The target is a DUF488 family protein from Actinomycetota.

Target sequence: MTARVGYRRIYESATPQDGKRVLVDRLWPRGVSKEKAGLDAWLRDVAPSADLRRWYHHDPRRYDEFRRRYFAELEDSDHEAALERLRDLAARAKVTLLTATKDVDHSEAAALAEWLDGS

Starting minibinder sequence: MSKREKALAFIEEVAERFKSLYERAKERAKASSGEDKKELREMAYEIGMYKMVSQEFVKEFKESGDEEVLEDSKLAYISLKMLEKEFEKFQ

Predicted complex (target, then binder):
Amino acid sequence: MTARVGYRRIYESATPQDGKRVLVDRLWPRGVSKEKAGLDAWLRDVAPSADLRRWYHHDPRRYDEFRRRYFAELEDSDHEAALERLRDLAARAKVTLLTATKDVDHSEAAALAEWLDGS
Amino acid sequence: MSKREKALAFIEEVAERFKSLYERAKERAKASSGEDKKELREMAYEIGMYKMVSQEFVKEFKESGDEEVLEDSKLAYISLKMLEKEFEKFQ
Repeated sequence: MTARVGYRRIYESATPQDGKRVLVDRLWPRGVSKEKAGLDAWLRDVAPSADLRRWYHHDPRRYDEFRRRYFAELEDSDHEAALERLRDLAARAKVTLLTATKDVDHSEAAALAEWLDGS
Repeated sequence: MSKREKALAFIEEVAERFKSLYERAKERAKASSGEDKKELREMAYEIGMYKMVSQEFVKEFKESGDEEVLEDSKLAYISLKMLEKEFEKFQ
């Protein structure tokens, strides 16, 4: 693995420094058109389970435990195909993970970036 | 109806309403011009993404009965209601 994996909020304007733009939310972000998204991929199957997302509820006090549980889920076969595709993208170029989550530093995208290679 | 049958009925309703809204947004866009047409096309794209996802929920739930799929469909339902309300602007 040679390319860095970053993360940003999908509502911020795309930049050339984003490289490959990959949405990792389970559901499509509200108010985002195709043009504004500028996606190279939408890998919704990499997202945390519904149970984990509901438990976390974007509470930053729970982020360390969320990371631990999400990392455990990523070792499960349910995410394998999406992770393989993501690793292939990251091996070839800079990848920026995108999320609608407002507190992006405590998001699933931030956790996934850390798991893969950090941001 | 059983718990599983009730869940499937809800998931199917969400998918069907996204499909209906998608088709209505496309048709209204064809009948529009100027800024309304542009706005309706952008809305139709977003609705189309939800239509696709909600149809996948039906398929996934039929295969697994996984309660996680029902929970995702409930979240999509919130977006459905918001998009239906936004579309009323063009009625």

All structures and effects on binding described here come from computational prediction, not from experiments at the bench.

The first step is made on the starting design, which serves as the template, meaning the best design so far. Where E46D/F57H is made, the binder's predicted affinity drops sharply. In the template, binder E46 forms a salt bridge with target R30 and a hydrogen bond to the backbone of target G31, while binder F57 rests against target L27. The variant cannot be placed reliably on the target, and the effects of these two helix 2 substitutions cannot be separated.

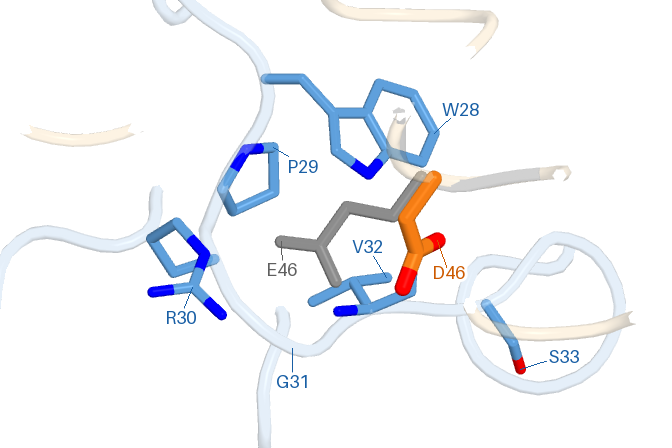
E46D near target R30 and G31, with the variant laid onto the template's pose, the old side chain in gray, the new one in orange and target residues in blue. Each close-up shows one of several predicted models, with close polar atoms joined by dashes; the description keeps to bonds found in a majority of the models.

The E42D/E46L change is predicted to hurt binding badly, and the template stays. Binder E42, also on helix 2, starts out against target S33. Leucine at position 46 has neither the charge to pair with target R30 nor a side-chain oxygen to accept a hydrogen bond. That could explain the loss, but the variant yields no trustworthy complex and E42D may contribute.

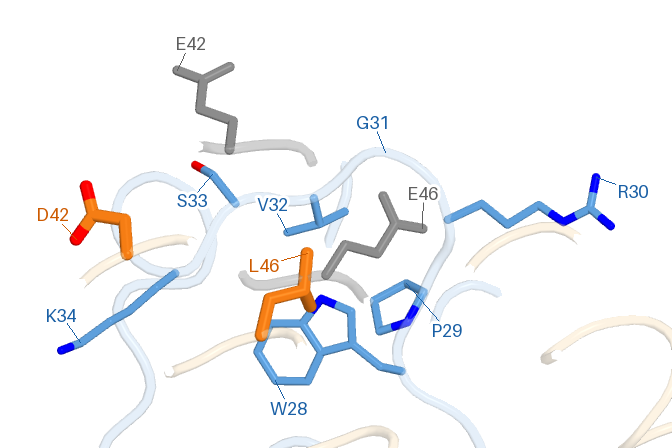
E42D/E46L beside the target stretch from W28 to K34.

Here's what F57L/M82E does to this binder: it raises predicted affinity, and the variant becomes the template. The smaller L57 gives up the contact with target L27 and finds no lasting replacement. On helix 3, binder M82 only lies against target R30, whereas E82 forms a salt bridge with it. The new charge pair is a plausible source of the gain, though neither substitution is tested alone.

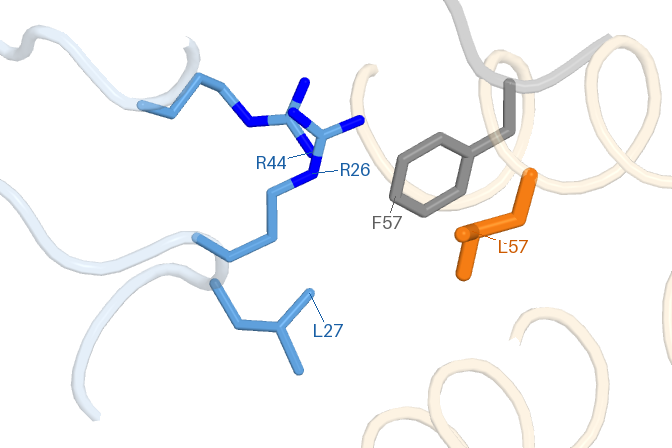
F57L with target R26, L27 and R44.

Think of E46D, now on its own, as a large downgrade to predicted binding. Binder E46 touches target W28 and R30, pairs with the R30 charge and bonds to the target G31 backbone. With D46, no dependable binding mode emerges. Aspartate keeps the charge but is one methylene shorter, which suggests that this position needs reach as well as a carboxylate. E46 stays.

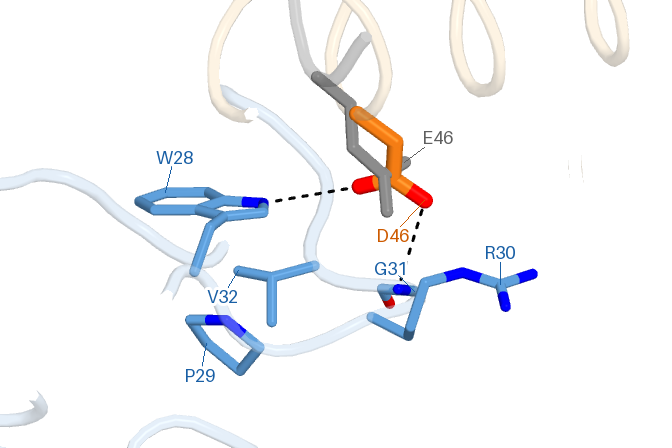
E46D beside the target loop from W28 to V32.

Consider M49F. Relative to the template, the binder's computed affinity is much lower, so M49 is kept. This helix 2 residue lies against target W28 and W42 as either methionine or phenylalanine, so the contacts do not explain the drop. Possibly a flexible chain fits against the tryptophans better than a rigid ring.

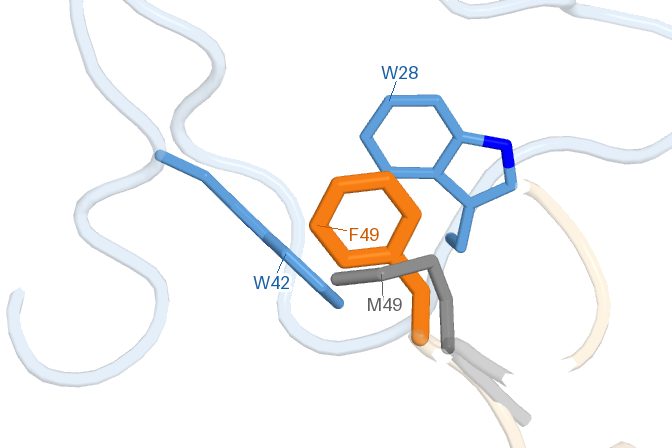
M49F with target W28 and W42.

Where E46P is made, modelled affinity falls steeply, and the substitution is discarded. Proline merely grazes target W28 and V32, without glutamate's bonds to target R30 and G31. Binder Y50 and L83 also lose their packing against R30, and binder E86 its salt bridge. Proline may distort helix 2, but every replacement tried here fits a need for a carboxylate at glutamate's length.

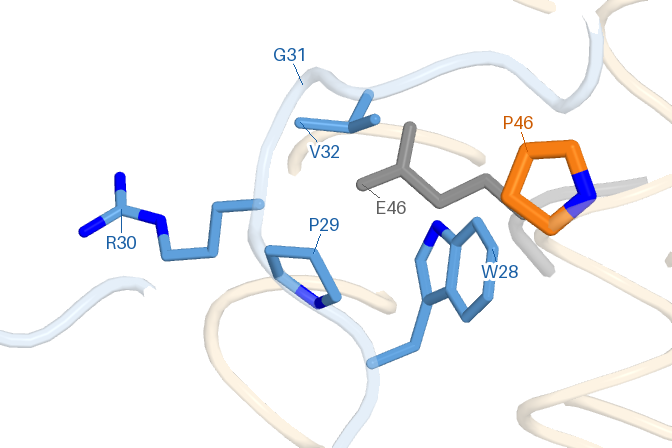
E46P with target W28, R30, G31 and V32.

The L83Y change greatly hurts predicted binding, and L83 remains. This helix 3 leucine sits against target R30. A bulkier tyrosine might crowd an arginine that the binder already surrounds closely, but the variant's placement is too uncertain to show what the ring does.

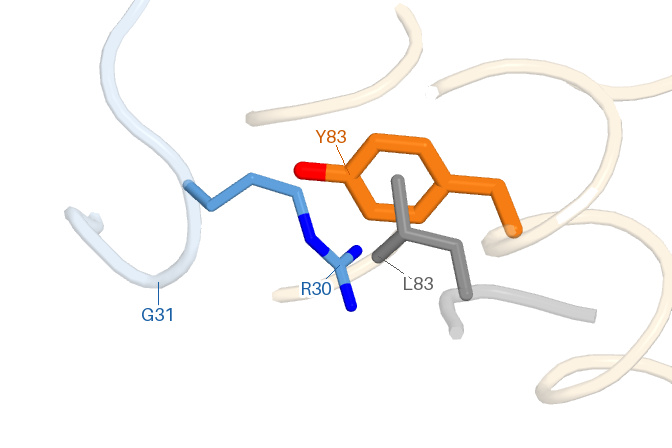
L83Y next to target R30 and G31.

Here's what V53N does: it raises the binder's computed affinity and is carried forward. Binder V53, on helix 2, touches target W42 and R44. Asparagine keeps the W42 contact, trades R44 for target L27 and hydrogen-bonds to the backbone of target R26 and W28. Binder Y50 also gains a bond to the target R30 backbone. A small amide appears to suit this spot because it can satisfy exposed loop backbone, which valine's side chain cannot do.

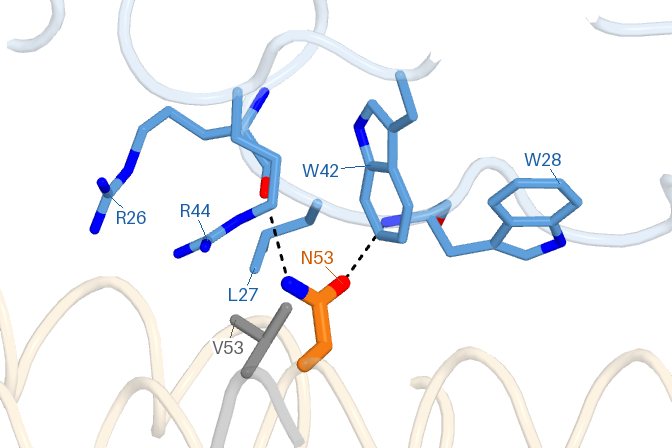
V53N among target R26, L27, W28, W42 and R44.

Think of L75P/E82D as a major downgrade to modelled binding, and one that is not kept. The direct contacts survive: binder P75 still meets target L27, and binder D82 still pairs with target R30. Elsewhere, binder E68 gains a hydrogen bond to the target A50 backbone, but binder Y50 and N53 lose theirs to target R30 and R26, respectively. Proline may bend helix 3 and shift the interface, although the shorter acid could share the blame.

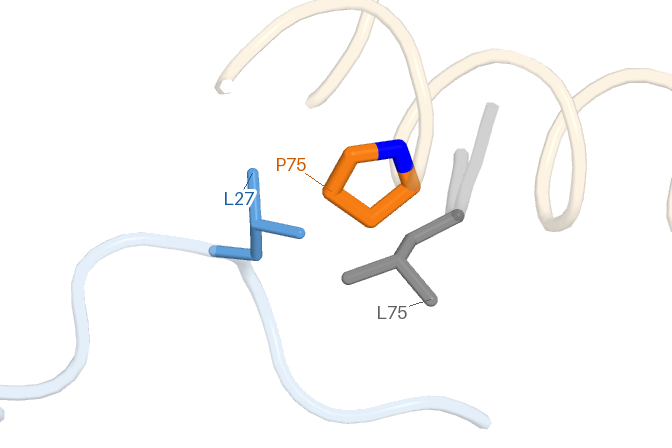
L75P beside target L27.

Consider E68D. Relative to the template, predicted affinity is about the same, so E68 stays. Either acid at this helix 3 position touches target A50. The shorter one no longer sits near the negative charge of target D51, and binder E56 and E71 settle against target R44 and R54, respectively. These adjustments seem to be minor or to cancel out.

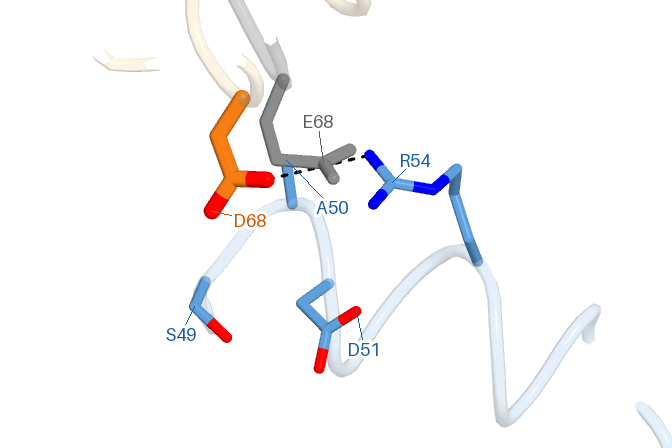
E68D with target S49, A50, D51 and R54.

Where N53Y is made, expected affinity plunges, and the template keeps N53. Tyrosine leans on target L27 and R44 but lacks asparagine's hydrogen bonds to the target backbone. Binder Y50 also loses its bond to the target R30 backbone, and a new salt bridge from binder E56 to target R44 does not compensate. The site seems to favor a compact polar group over extra bulk.

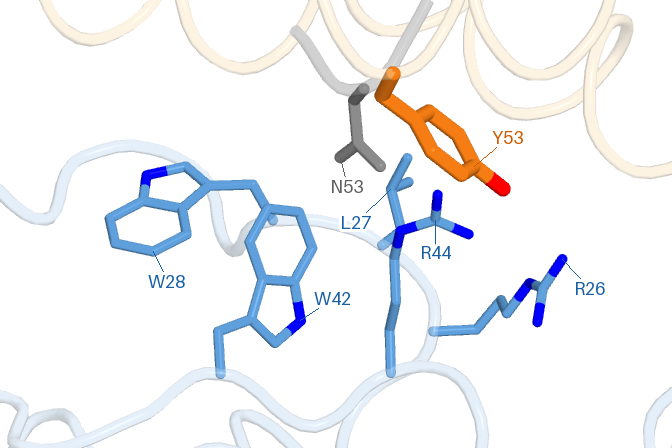
N53Y among target R26, L27, W28, W42 and R44.

The E60Q/E68S change hurts computed binding severely and is dropped. Binder E60, on helix 2, forms salt bridges with target R26 and R44, despite lying near the acidic target D45. Q60 retains only a hydrogen bond to R26. Binder S68 hardly reaches target A50, and binder N53 loses its bond to the target W28 backbone. Removing both acids may weaken electrostatic attraction to this region, but neither substitution is isolated.

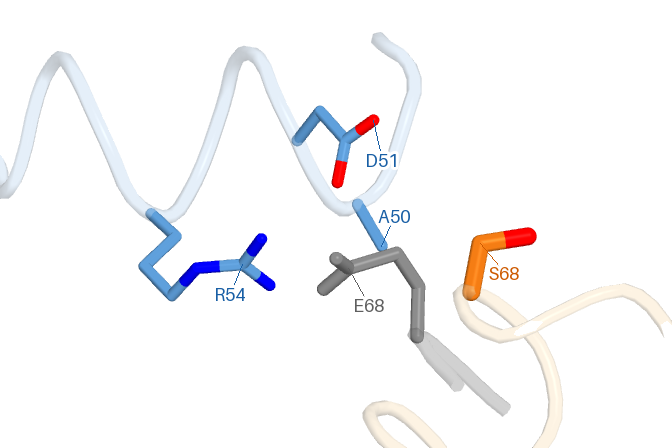
E68S with target A50, D51 and R54.

Here's what Y45G does to this binder: it lifts predicted affinity and gives a new template. Binder Y45, on helix 2, covers target W28, S33 and K34, whereas glycine makes a backbone-to-backbone hydrogen bond with K34. Binder E46 now nestles against target G31 and V32, and binder M49 against target K34, although binder N53 loses its bond to target R26. Glycine usually costs helix stability, but removing the ring apparently lets the chains approach more closely.

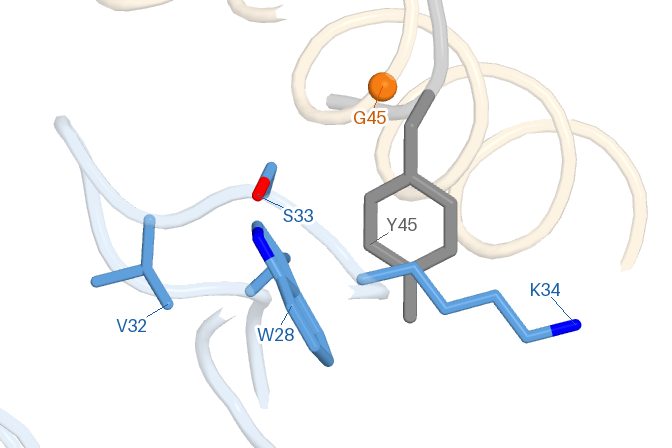
Y45G with target W28, V32, S33 and K34.

Think of E71R as a roughly neutral substitution for predicted binding, which leaves the template as it is. Binder E71, on helix 3, forms a salt bridge with target R54. Arginine still touches R54 but puts positive charge next to positive charge. Tolerance of this reversal suggests that the salt bridge contributes little.

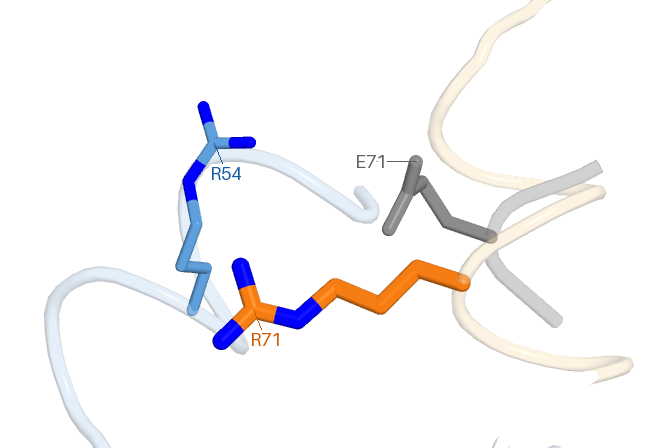
E71R beside target R54.

Consider E56Q. Against the template, modelled affinity is neither clearly raised nor lowered, and E56 is retained. This helix 2 glutamate only brushes target R44, while glutamine makes fuller contact with it. The extra contact may offset the lost charge, or the position may simply matter little.

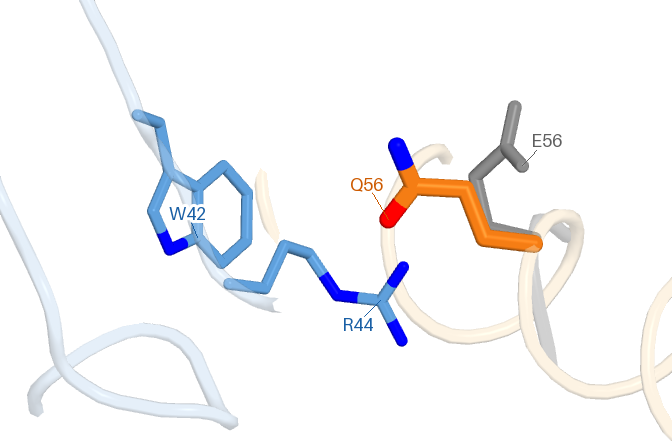
E56Q with target W42 and R44.

Where D72N is made, the binder's predicted affinity falls far below the template's, so D72 stays. This helix 3 aspartate forms salt bridges with target R26 and R53, and the variant has no credible docked arrangement. Since asparagine is nearly the same size and shape, the negative charge is probably what the position needs.

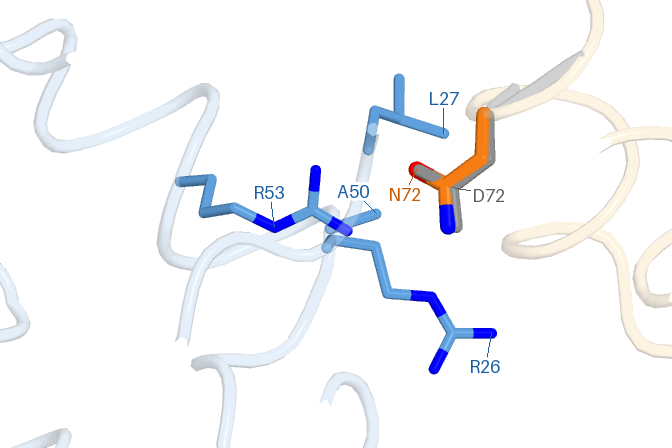
D72N laid onto the template's pose, with target R26, L27, A50 and R53.

The E60R/A76L change helps predicted binding, and both substitutions enter the template. Binder R60 gives up the salt bridges to target R26 and R44 and sits near the positive charge of R26, but it turns a repulsion from target D45 into a salt bridge. On helix 3, L76 reaches target L27, which alanine scarcely touches. Binder D72 also gains contact with L27 while losing its pairing with target R26. The gain could come from hydrophobic packing, the rearranged charges or both.

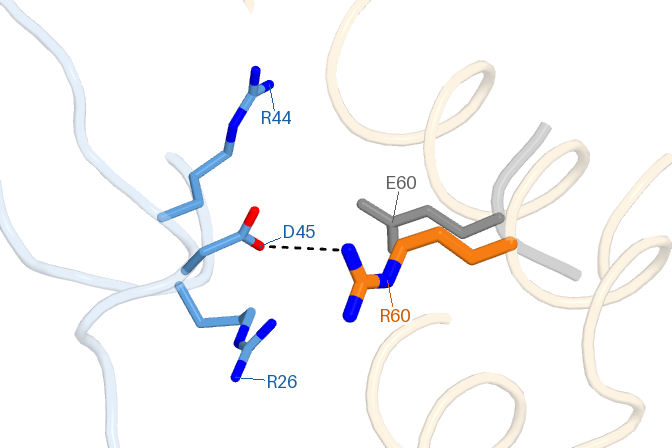
E60R with target R26, R44 and D45.

Think of G45N/N53V as a downgrade to computed binding, so neither substitution is kept. Binder N45 touches target S33 and K34 and bonds to the backbone of target K34 and E35, replacing glycine's main-chain bond. Binder V53 keeps target W42 but loses target L27 and the bond to the target W28 backbone. Binder D72 regains its salt bridge to target R26, while binder R60 comes near the like-charged target R44. The loss agrees with the earlier preference for N53, but the share of G45N is unknown.

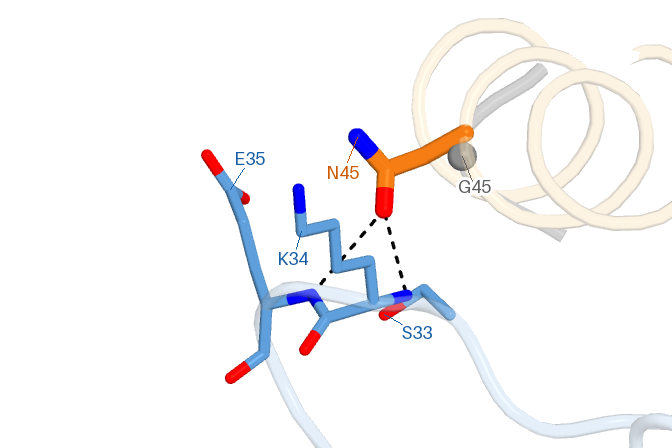
G45N with target S33, K34 and E35.

Consider E71Q. Relative to the template, expected affinity is essentially unchanged, and E71 stays. Glutamine exchanges the salt bridge with target R54 for contact with target A50 and a hydrogen bond to target D51. Binder M52 picks up target W42, while binder E68 lets go of target S49. As with E71R, the position appears indifferent to charge.

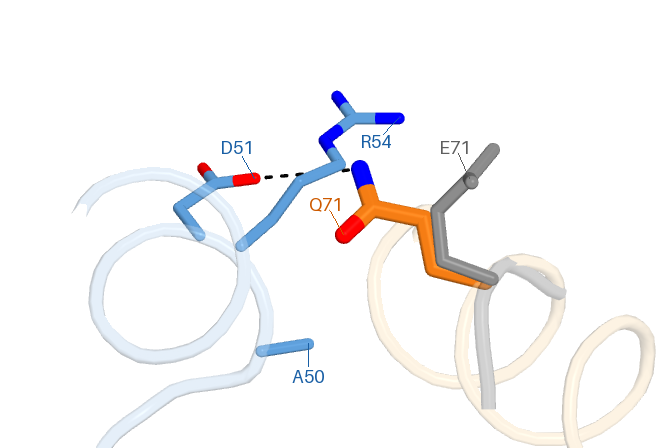
E71Q with target A50, D51 and R54.

The best design overall carries Y45G/V53N/F57L/E60R/A76L/M82E. It is predicted to bind far better than the starting design, and its interface is modelled with confidence.

Final sequence: MSKREKALAFIEEVAERFKSLYERAKERAKASSGEDKKELREMAGEIGMYKMNSQELVKRFKESGDEEVLEDSKLLYISLKELEKEFEKFQ

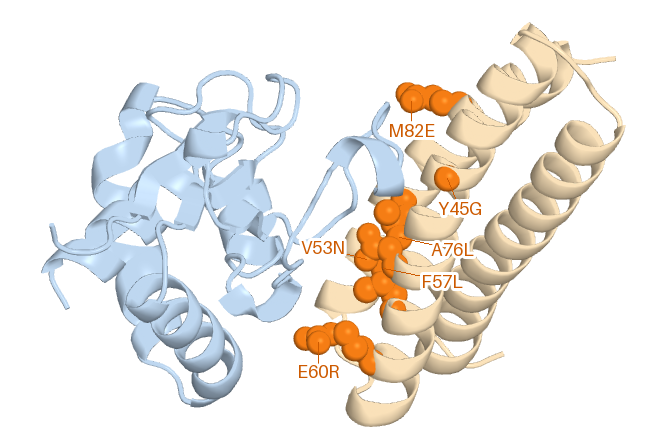
The whole final complex, with the target in pale blue, the binder in pale orange and side chains that differ from the start as orange spheres.

Against this target, the predictions favor a binder that grips the target loop from R26 to S33 by both its side chains and its backbone. Target R30 is surrounded by the binder acids E46, E82 and E86, with binder Y50, S79 and L83 lying alongside. Position 46 appears to need a full-length glutamate. Binder Y50 and a small amide at position 53 supply hydrogen bonds to the loop backbone, while glycine at 45 allows a main-chain bond to target K34. Methionine at binder position 49 suits target W28 and W42, and leucines at 75 and 76 cover target L27.

Beyond that loop, the predictions favor an acid at binder position 72, facing target R53. Binder R60 pairs with target D45, though it, like L57, L76 and E82, is supported only as part of a double substitution. Binder positions 56 and 71 tolerate the changes tried, and 68 accepts either acid. The changes to avoid are shortening or replacing E46, neutralizing D72, and putting aromatic rings at 49, 53 or 83. Proline in the interface helices and the joint removal of the acids at 60 and 68 also go with much weaker predicted binding.